A nanobody against an LptE family protein, one substitution at a time

An arginine stands among the strands of this target, an LptE family protein from Cytophagales, placing a positive charge near glutamates and a small glycine-alanine patch. Together with a neighbouring loop, this is the site for a 124-residue nanobody. Nothing here is measured: the structures and the outcomes are all computed predictions.

Target: MTINNFTLQTAGGPANLPLDLTERLKEYYQRYTNLKVIPSGGDLVLEGAIAGYDLVAVAPTATDQAGLNRLQITVQVRFTNNKDDTKSFEQPFSFYQDFPQNQTLSQNESRLVPKILDQIILDVFNKTAADW

Starting nanobody: QVQLVESGGGLVQPGGSLRLSCAASGFTFSDYGMGWFRQDPGKEREFVAALNYRGDLTAYADSVKGRFTISRDNAKNTLYLQMNNPKPEDTAVYYCARSNSRFPSIQPEDYDYWGQGTQVTVSS

Co-folded model of the target and the binder:
Amino acid sequence: MTINNFTLQTAGGPANLPLDLTERLKEYYQRYTNLKVIPSGGDLVLEGAIAGYDLVAVAPTATDQAGLNRLQITVQVRFTNNKDDTKSFEQPFSFYQDFPQNQTLSQNESRLVPKILDQIILDVFNKTAADW
Amino acid sequence: QVQLVESGGGLVQPGGSLRLSCAASGFTFSDYGMGWFRQDPGKEREFVAALNYRGDLTAYADSVKGRFTISRDNAKNTLYLQMNNPKPEDTAVYYCARSNSRFPSIQPEDYDYWGQGTQVTVSS
């Protein structure tokens, strides 16, 4: 399996986010599969880009509740199976974490980004592994 | 021999338009993301616009969003930048670049081949 470096499509978020995602993907496949992760020429290829890094306000559902901020990360992913192209796909994956509006993104980013990436990696893995 | 050759640069009036072209050869053009960057003398290269291998995912610098349009014609192996309503701040050498992936990037380090550049001058 070859995992190509992810690119950064958006100016939002940490500049190292594509590298961080790429390395976490390599570690996940190495740990949880019998696949050899090789630099190039794999029968399976995973690649993509950080397509979104969005901070939005989430309206409270009750008048006395404090609002939330939502950090959402979107990753465009291309998976290529060179032995069976019917298993190949290209689609977005996204996940979010909420934090109190009285806190800043910088206070929460180092805690929340890993959680969001872990879920995106799991969703990508489950999609790639569904037909193995 | 990967080659990227920019053309269409020159002098343009503010509020006019200019179209840059980049002719690609020596590789399968439709397998790669492409980008436009620009540079003033003594400054770092600045991201302008990029798109994926099919041309359906695009990214723009905030300074050009709504004025410039990136496109590609995979049948002609050509990348384009339509520059509408140019401003004096858009004066620079414009470079065509090939992404090292199918995806666009705002980061110059994700591009492995660069054209020679074409000068765009927007008169004041």

Numbering runs sequentially along each chain, without an antibody scheme. That arginine is the target's Arg78. In the starting model, the nanobody's CDR3 loop lays Arg102 and Phe103 against it, then follows the target loop from Thr7 to Ala11. From CDR2, Tyr53 hydrogen-bonds to target Arg78 and Glu90, Arg54 forms a salt bridge with Glu90, and Leu57 rests on Gln76. Each candidate makes one substitution in the parent, the best nanobody so far.

True or false: is Y32H predicted to cost the nanobody some of its binding?

Result: False; it gains predicted binding. Position 32 lies in CDR1, and neither tyrosine nor the smaller histidine keeps a steady contact with the target, so the contacts do not explain the gain. His32 is carried forward into the parent.

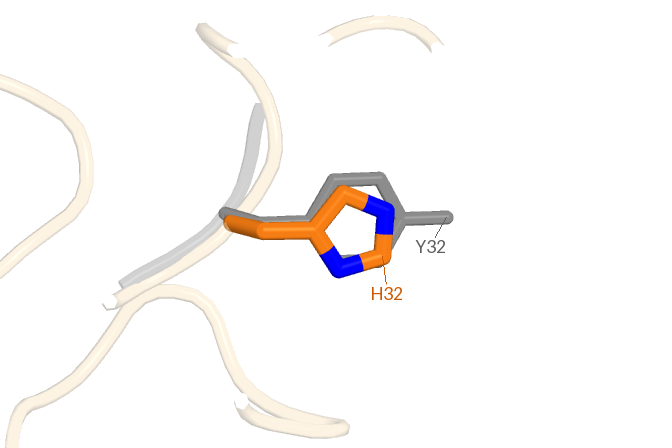
Y32H, with no target residue near enough to draw; close-ups show the old side chain in gray, the new one in orange and target residues in blue. In every panel, a dashed line is a polar contact in that particular model; the text goes by what most predictions agree on, which may be fewer bonds.

Does R102G disrupt the modelled association with the target?

Result: Yes, predicted association is weakened. The nanobody's Arg102 forms a salt bridge with target Glu47 and leans on Arg78, despite their like charges. Glycine gives up both for a backbone hydrogen bond to Glu47. Elsewhere, nanobody Ser105 gains a hydrogen bond to the backbone of target Leu8 and Asp110 settles against Thr7, while Ala59 and Ile106 lose their hold on Gln9. Glycine may leave CDR3 too flexible. The parent keeps Arg102.

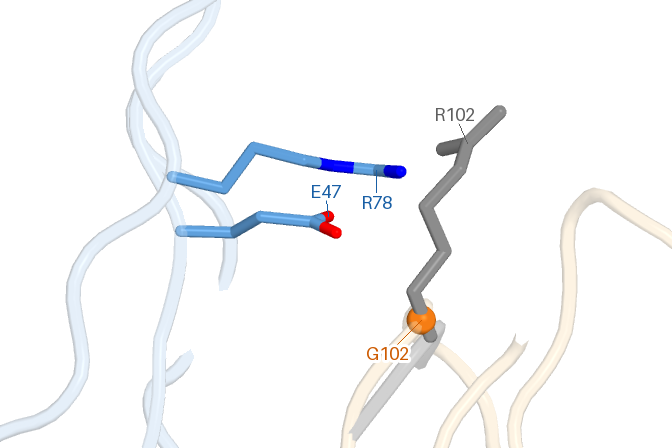
R102G with target Glu47 and Arg78.

What is the expected effect of Q107E on binding?

Result: It is expected to diminish binding sharply. Gln107 in CDR3 rests on target Leu8 and hydrogen-bonds to the backbone of Ala15. With glutamate, no reliable complex emerges. Glutamine's amide can donate a hydrogen bond to a backbone carbonyl, whereas glutamate cannot and also brings a charge beside a leucine, which may explain the loss.

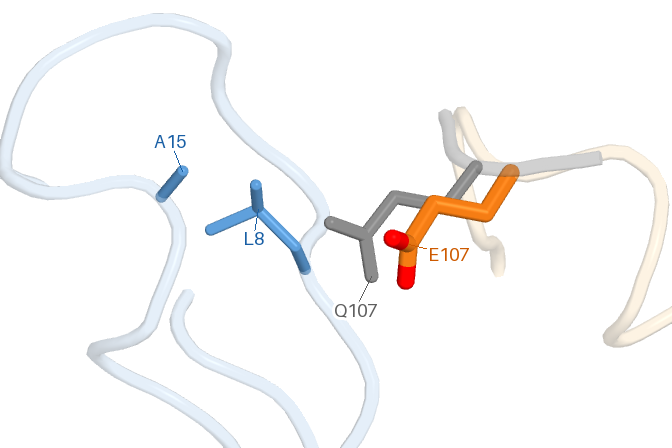
Q107E with target Leu8 and Ala15.

Is R102L predicted to be affinity-enhancing, affinity-reducing or affinity-neutral?

Result: Strongly affinity-reducing, by prediction. Leucine still lies against target Glu47 and Arg78, and it removes the like-charge pairing, but it forfeits the salt bridge. Simply covering these charged residues with a hydrophobic side chain appears not to be enough.

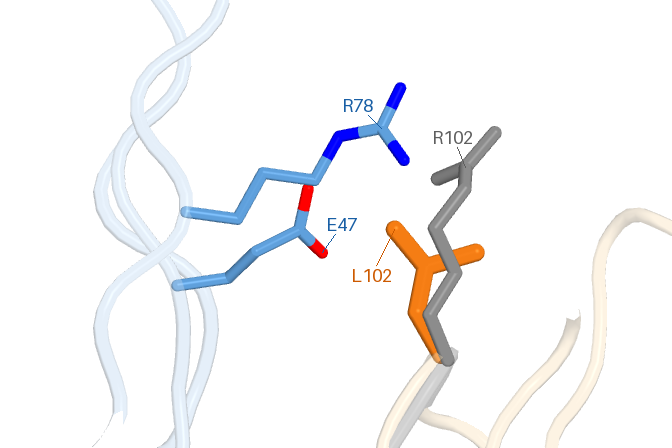
R102L with target Glu47 and Arg78.

Does P104A weaken or strengthen the nanobody's modelled grip?

Result: Neither; the predicted grip is essentially unchanged. Pro104 in CDR3 hydrogen-bonds through its backbone to target Thr7 and sits against Gln9. Alanine keeps both interactions and adds a backbone hydrogen bond to Gln9, while nanobody Leu57 picks up contacts with Gln9 and Ala51. These additions bring no net benefit, perhaps because they are offset by the loss of proline's stiffness. Pro104 stays.

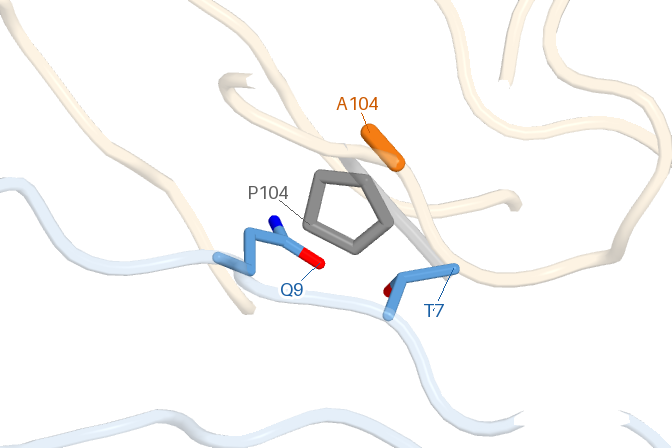
P104A with target Thr7 and Gln9.

Is S101G a gain or a loss for predicted binding?

Result: Seemingly a large loss. Ser101 in CDR3 only grazes target Thr7, yet the glycine candidate has no dependable placement on the target. So faint a contact does not account for this. Serine may instead help shape the loop, which glycine would loosen.

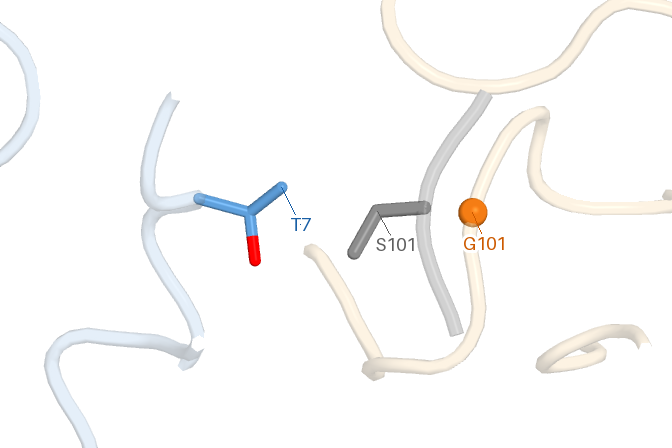
S101G with target Thr7.

True or false: would I106Y cost the nanobody some of its predicted binding?

Result: True; much of the predicted binding is lost. Ile106 in CDR3 makes a backbone-to-backbone hydrogen bond with target Leu8 and nestles against Leu8, Gln9 and Ala11. The tyrosine candidate finds no convincing fit. Its long aromatic side chain may be too bulky to let the backbones meet.

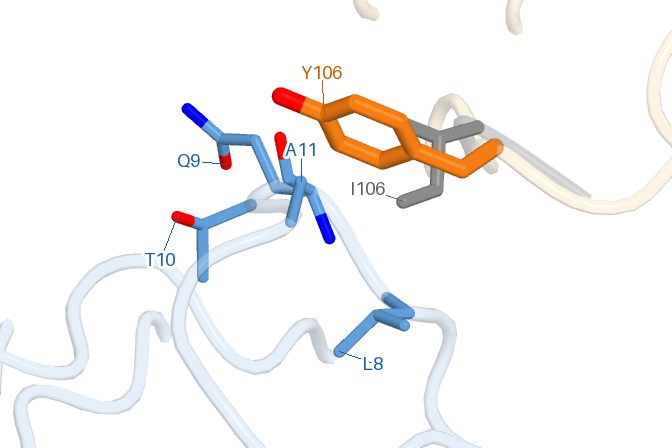
I106Y laid onto the parent's pose, with target Leu8, Gln9, Thr10 and Ala11.

Does S101T disrupt the predicted association?

Result: Yes, severely, in the model. Where serine brushes target Thr7, threonine brushes Asn4, Asn5 and Glu47 as well. Nanobody Asp110 comes to rest on Thr7, and Ala59 leaves Gln9. Threonine keeps the hydroxyl but adds a methyl branch. With glycine also faring badly, the loop seems to need serine's particular size and backbone preferences.

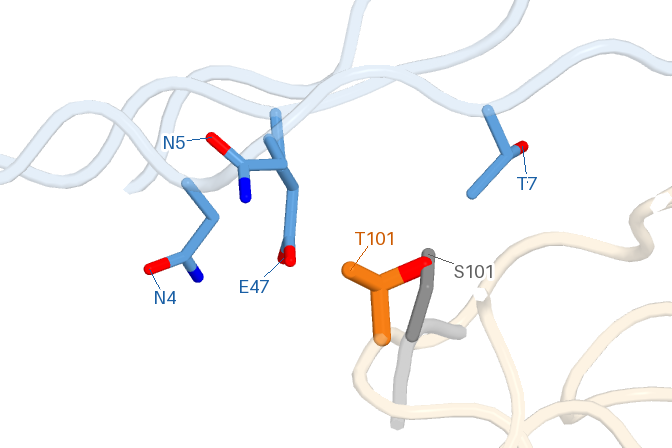
S101T with target Asn4, Asn5, Thr7 and Glu47.

What effect is T58R expected to have on binding?

Result: Essentially none is expected. Thr58 in CDR2 hydrogen-bonds through its backbone to target Gln9. Arginine only skims that residue, and neighbouring Ala59 loses its contact with it too. These CDR2 contacts therefore look dispensable, but with nothing gained, the parent keeps threonine.

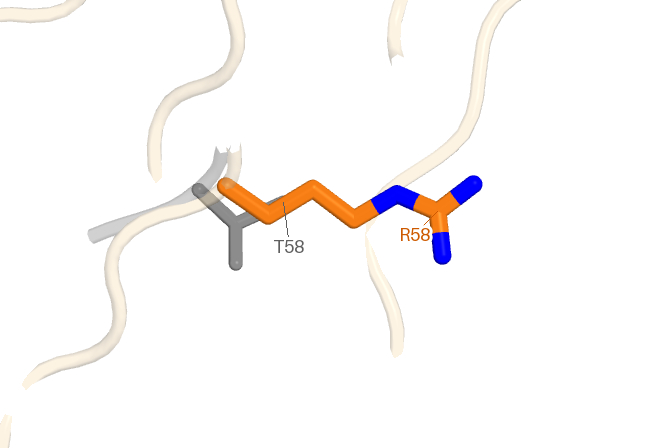
T58R, with no target residue near enough to draw.

Does the prediction class F103L as affinity-enhancing, affinity-reducing or affinity-neutral?

Result: Heavily affinity-reducing, as modelled. Phe103 in CDR3 spreads across target Glu47, Gly48, Ala49, Gln76 and Arg78. With leucine, the nanobody cannot be placed with confidence. Glycine and alanine leave room for a flat ring, and an aromatic face can pair favorably with arginine. Leucine is hydrophobic too, but probably the wrong shape.

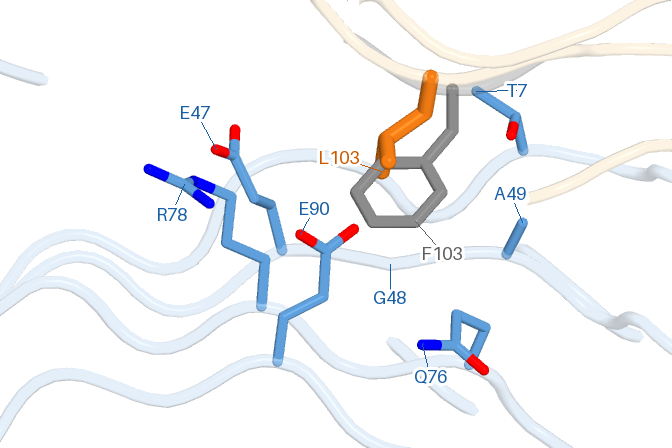
F103L with target residues including Glu47, Gly48, Ala49, Gln76 and Arg78.

Does D110R weaken or strengthen the predicted grip?

Result: It greatly weakens the predicted grip. Asp110 in CDR3 has only glancing contact with target Thr7 and Leu8, but the arginine candidate yields no trustworthy complex. The contacts offer little explanation. A longer side chain of opposite charge might crowd the target loop or unsettle CDR3 itself.

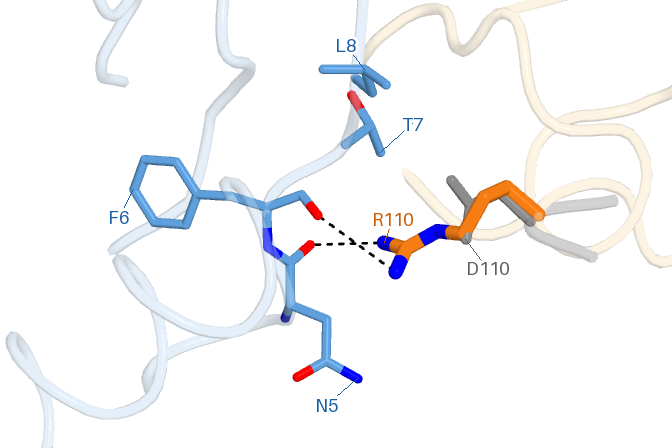
D110R with target Asn5, Phe6, Thr7 and Leu8.

Is F103M a gain or a loss for modelled binding?

Result: Seemingly a steep loss. Methionine replaces the ring that covers the target's Gly48-Ala49 patch and meets Arg78, and no credible binding arrangement remains. Branched leucine and flexible methionine both fall short, which suggests that the broad aromatic face matters more than hydrophobicity alone.

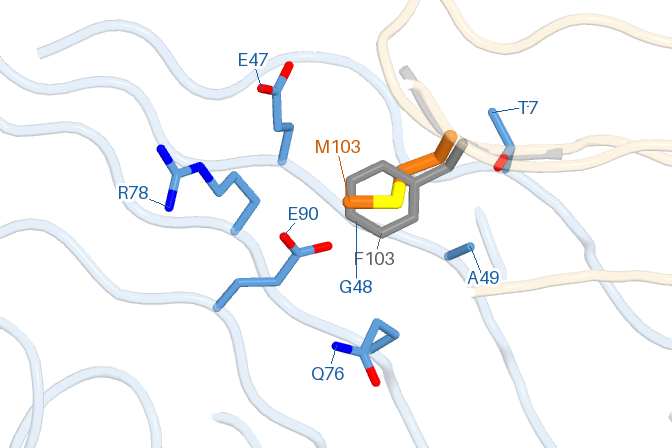
F103M with target residues including Glu47, Gly48, Ala49, Gln76 and Arg78.

True or false: is I106M expected to cost the nanobody some binding?

Result: True; predicted binding falls a long way. Isoleucine's fit against target Leu8, Gln9 and Ala11 gives way to an uncertain complex. Methionine is close to isoleucine in volume, so bulk cannot be the whole story. Like tyrosine, it lacks a branch next to the backbone, a feature that may favor the extended shape needed to pair with Leu8.

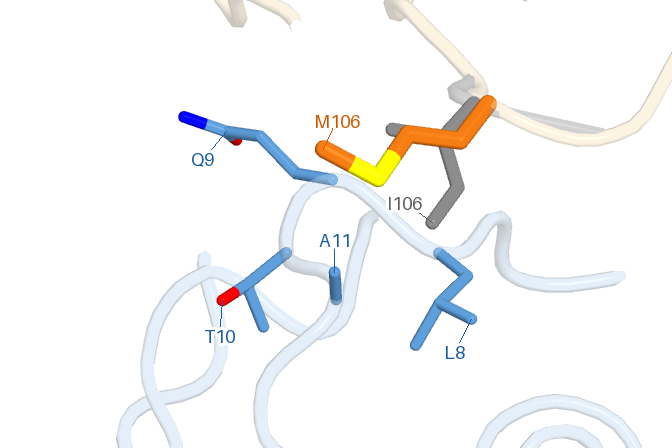
I106M laid onto the parent's pose, with target Leu8, Gln9, Thr10 and Ala11.

Does R102P disrupt the modelled association?

Result: No, predicted association is promoted. Proline sits against target Glu47 and Arg78, shedding both the salt bridge and the like-charge pairing. Leucine does the same and fares far worse than arginine, so neither charge removal nor these contacts explain the gain. More plausibly, proline's compact ring fixes the backbone in a shape that presents the nanobody's Phe103 well, which neither leucine nor glycine would enforce. Pro102 joins His32 in the parent.

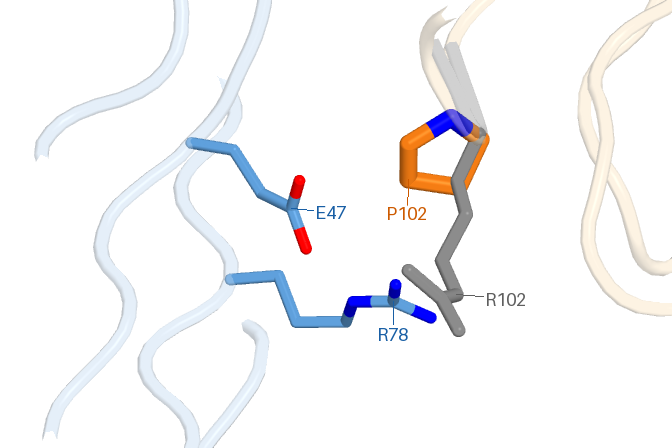
R102P with target Glu47 and Arg78.

What is the expected effect of S105W on binding?

Result: It is expected to diminish binding drastically. Ser105 in CDR3 lies against target Thr7, and with tryptophan the prediction settles on no reliable pose. The nanobody runs close to the target loop here, probably leaving too little room for so large a ring. Serine stays.

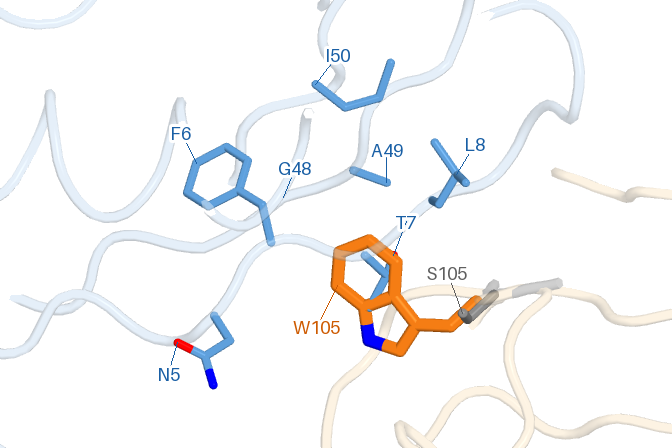
S105W laid onto the parent's pose, with target residues including Thr7, Leu8, Gly48 and Ala49.

The best design overall is Y32H+R102P. Its predicted binding is far better than that of the starting nanobody, and its interface is modelled with confidence.

Final nanobody: QVQLVESGGGLVQPGGSLRLSCAASGFTFSDHGMGWFRQDPGKEREFVAALNYRGDLTAYADSVKGRFTISRDNAKNTLYLQMNNPKPEDTAVYYCARSNSPFPSIQPEDYDYWGQGTQVTVSS

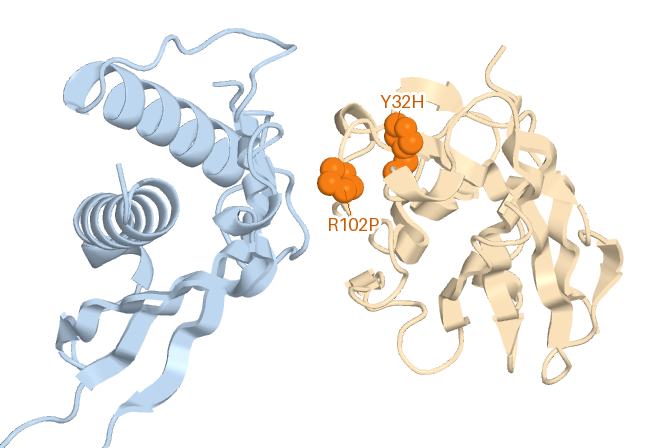
The whole final complex, with the target in pale blue, the nanobody in pale orange and the side chains changed by Y32H+R102P as orange spheres.

Against this target, the predictions favor an interface carried by CDR3. On the strands, that means aromatic Phe103 over the target's Gly48, Ala49 and Arg78, preceded by rigid Pro102 against Glu47 and Arg78. Along the target loop, it means proline or alanine at nanobody position 104, small Ser105 against Thr7, branched Ile106 paired with Leu8, and neutral Gln107 reaching the backbone of Ala15. In CDR2, Tyr53 and Arg54 engage target Glu90 and Leu57 rests on Gln76, though no candidate tests them. Position 58 tolerates arginine.

The predictions also favor the nanobody's His32, Ser101 and Asp110, despite their having little or no contact with the target. They argue against glycine or leucine at 102, non-aromatic replacements at 103, bulk at 105, tyrosine or methionine at 106, a negative charge at 107 and arginine at 110. Here a well-shaped loop seems to count for more than extra contacts.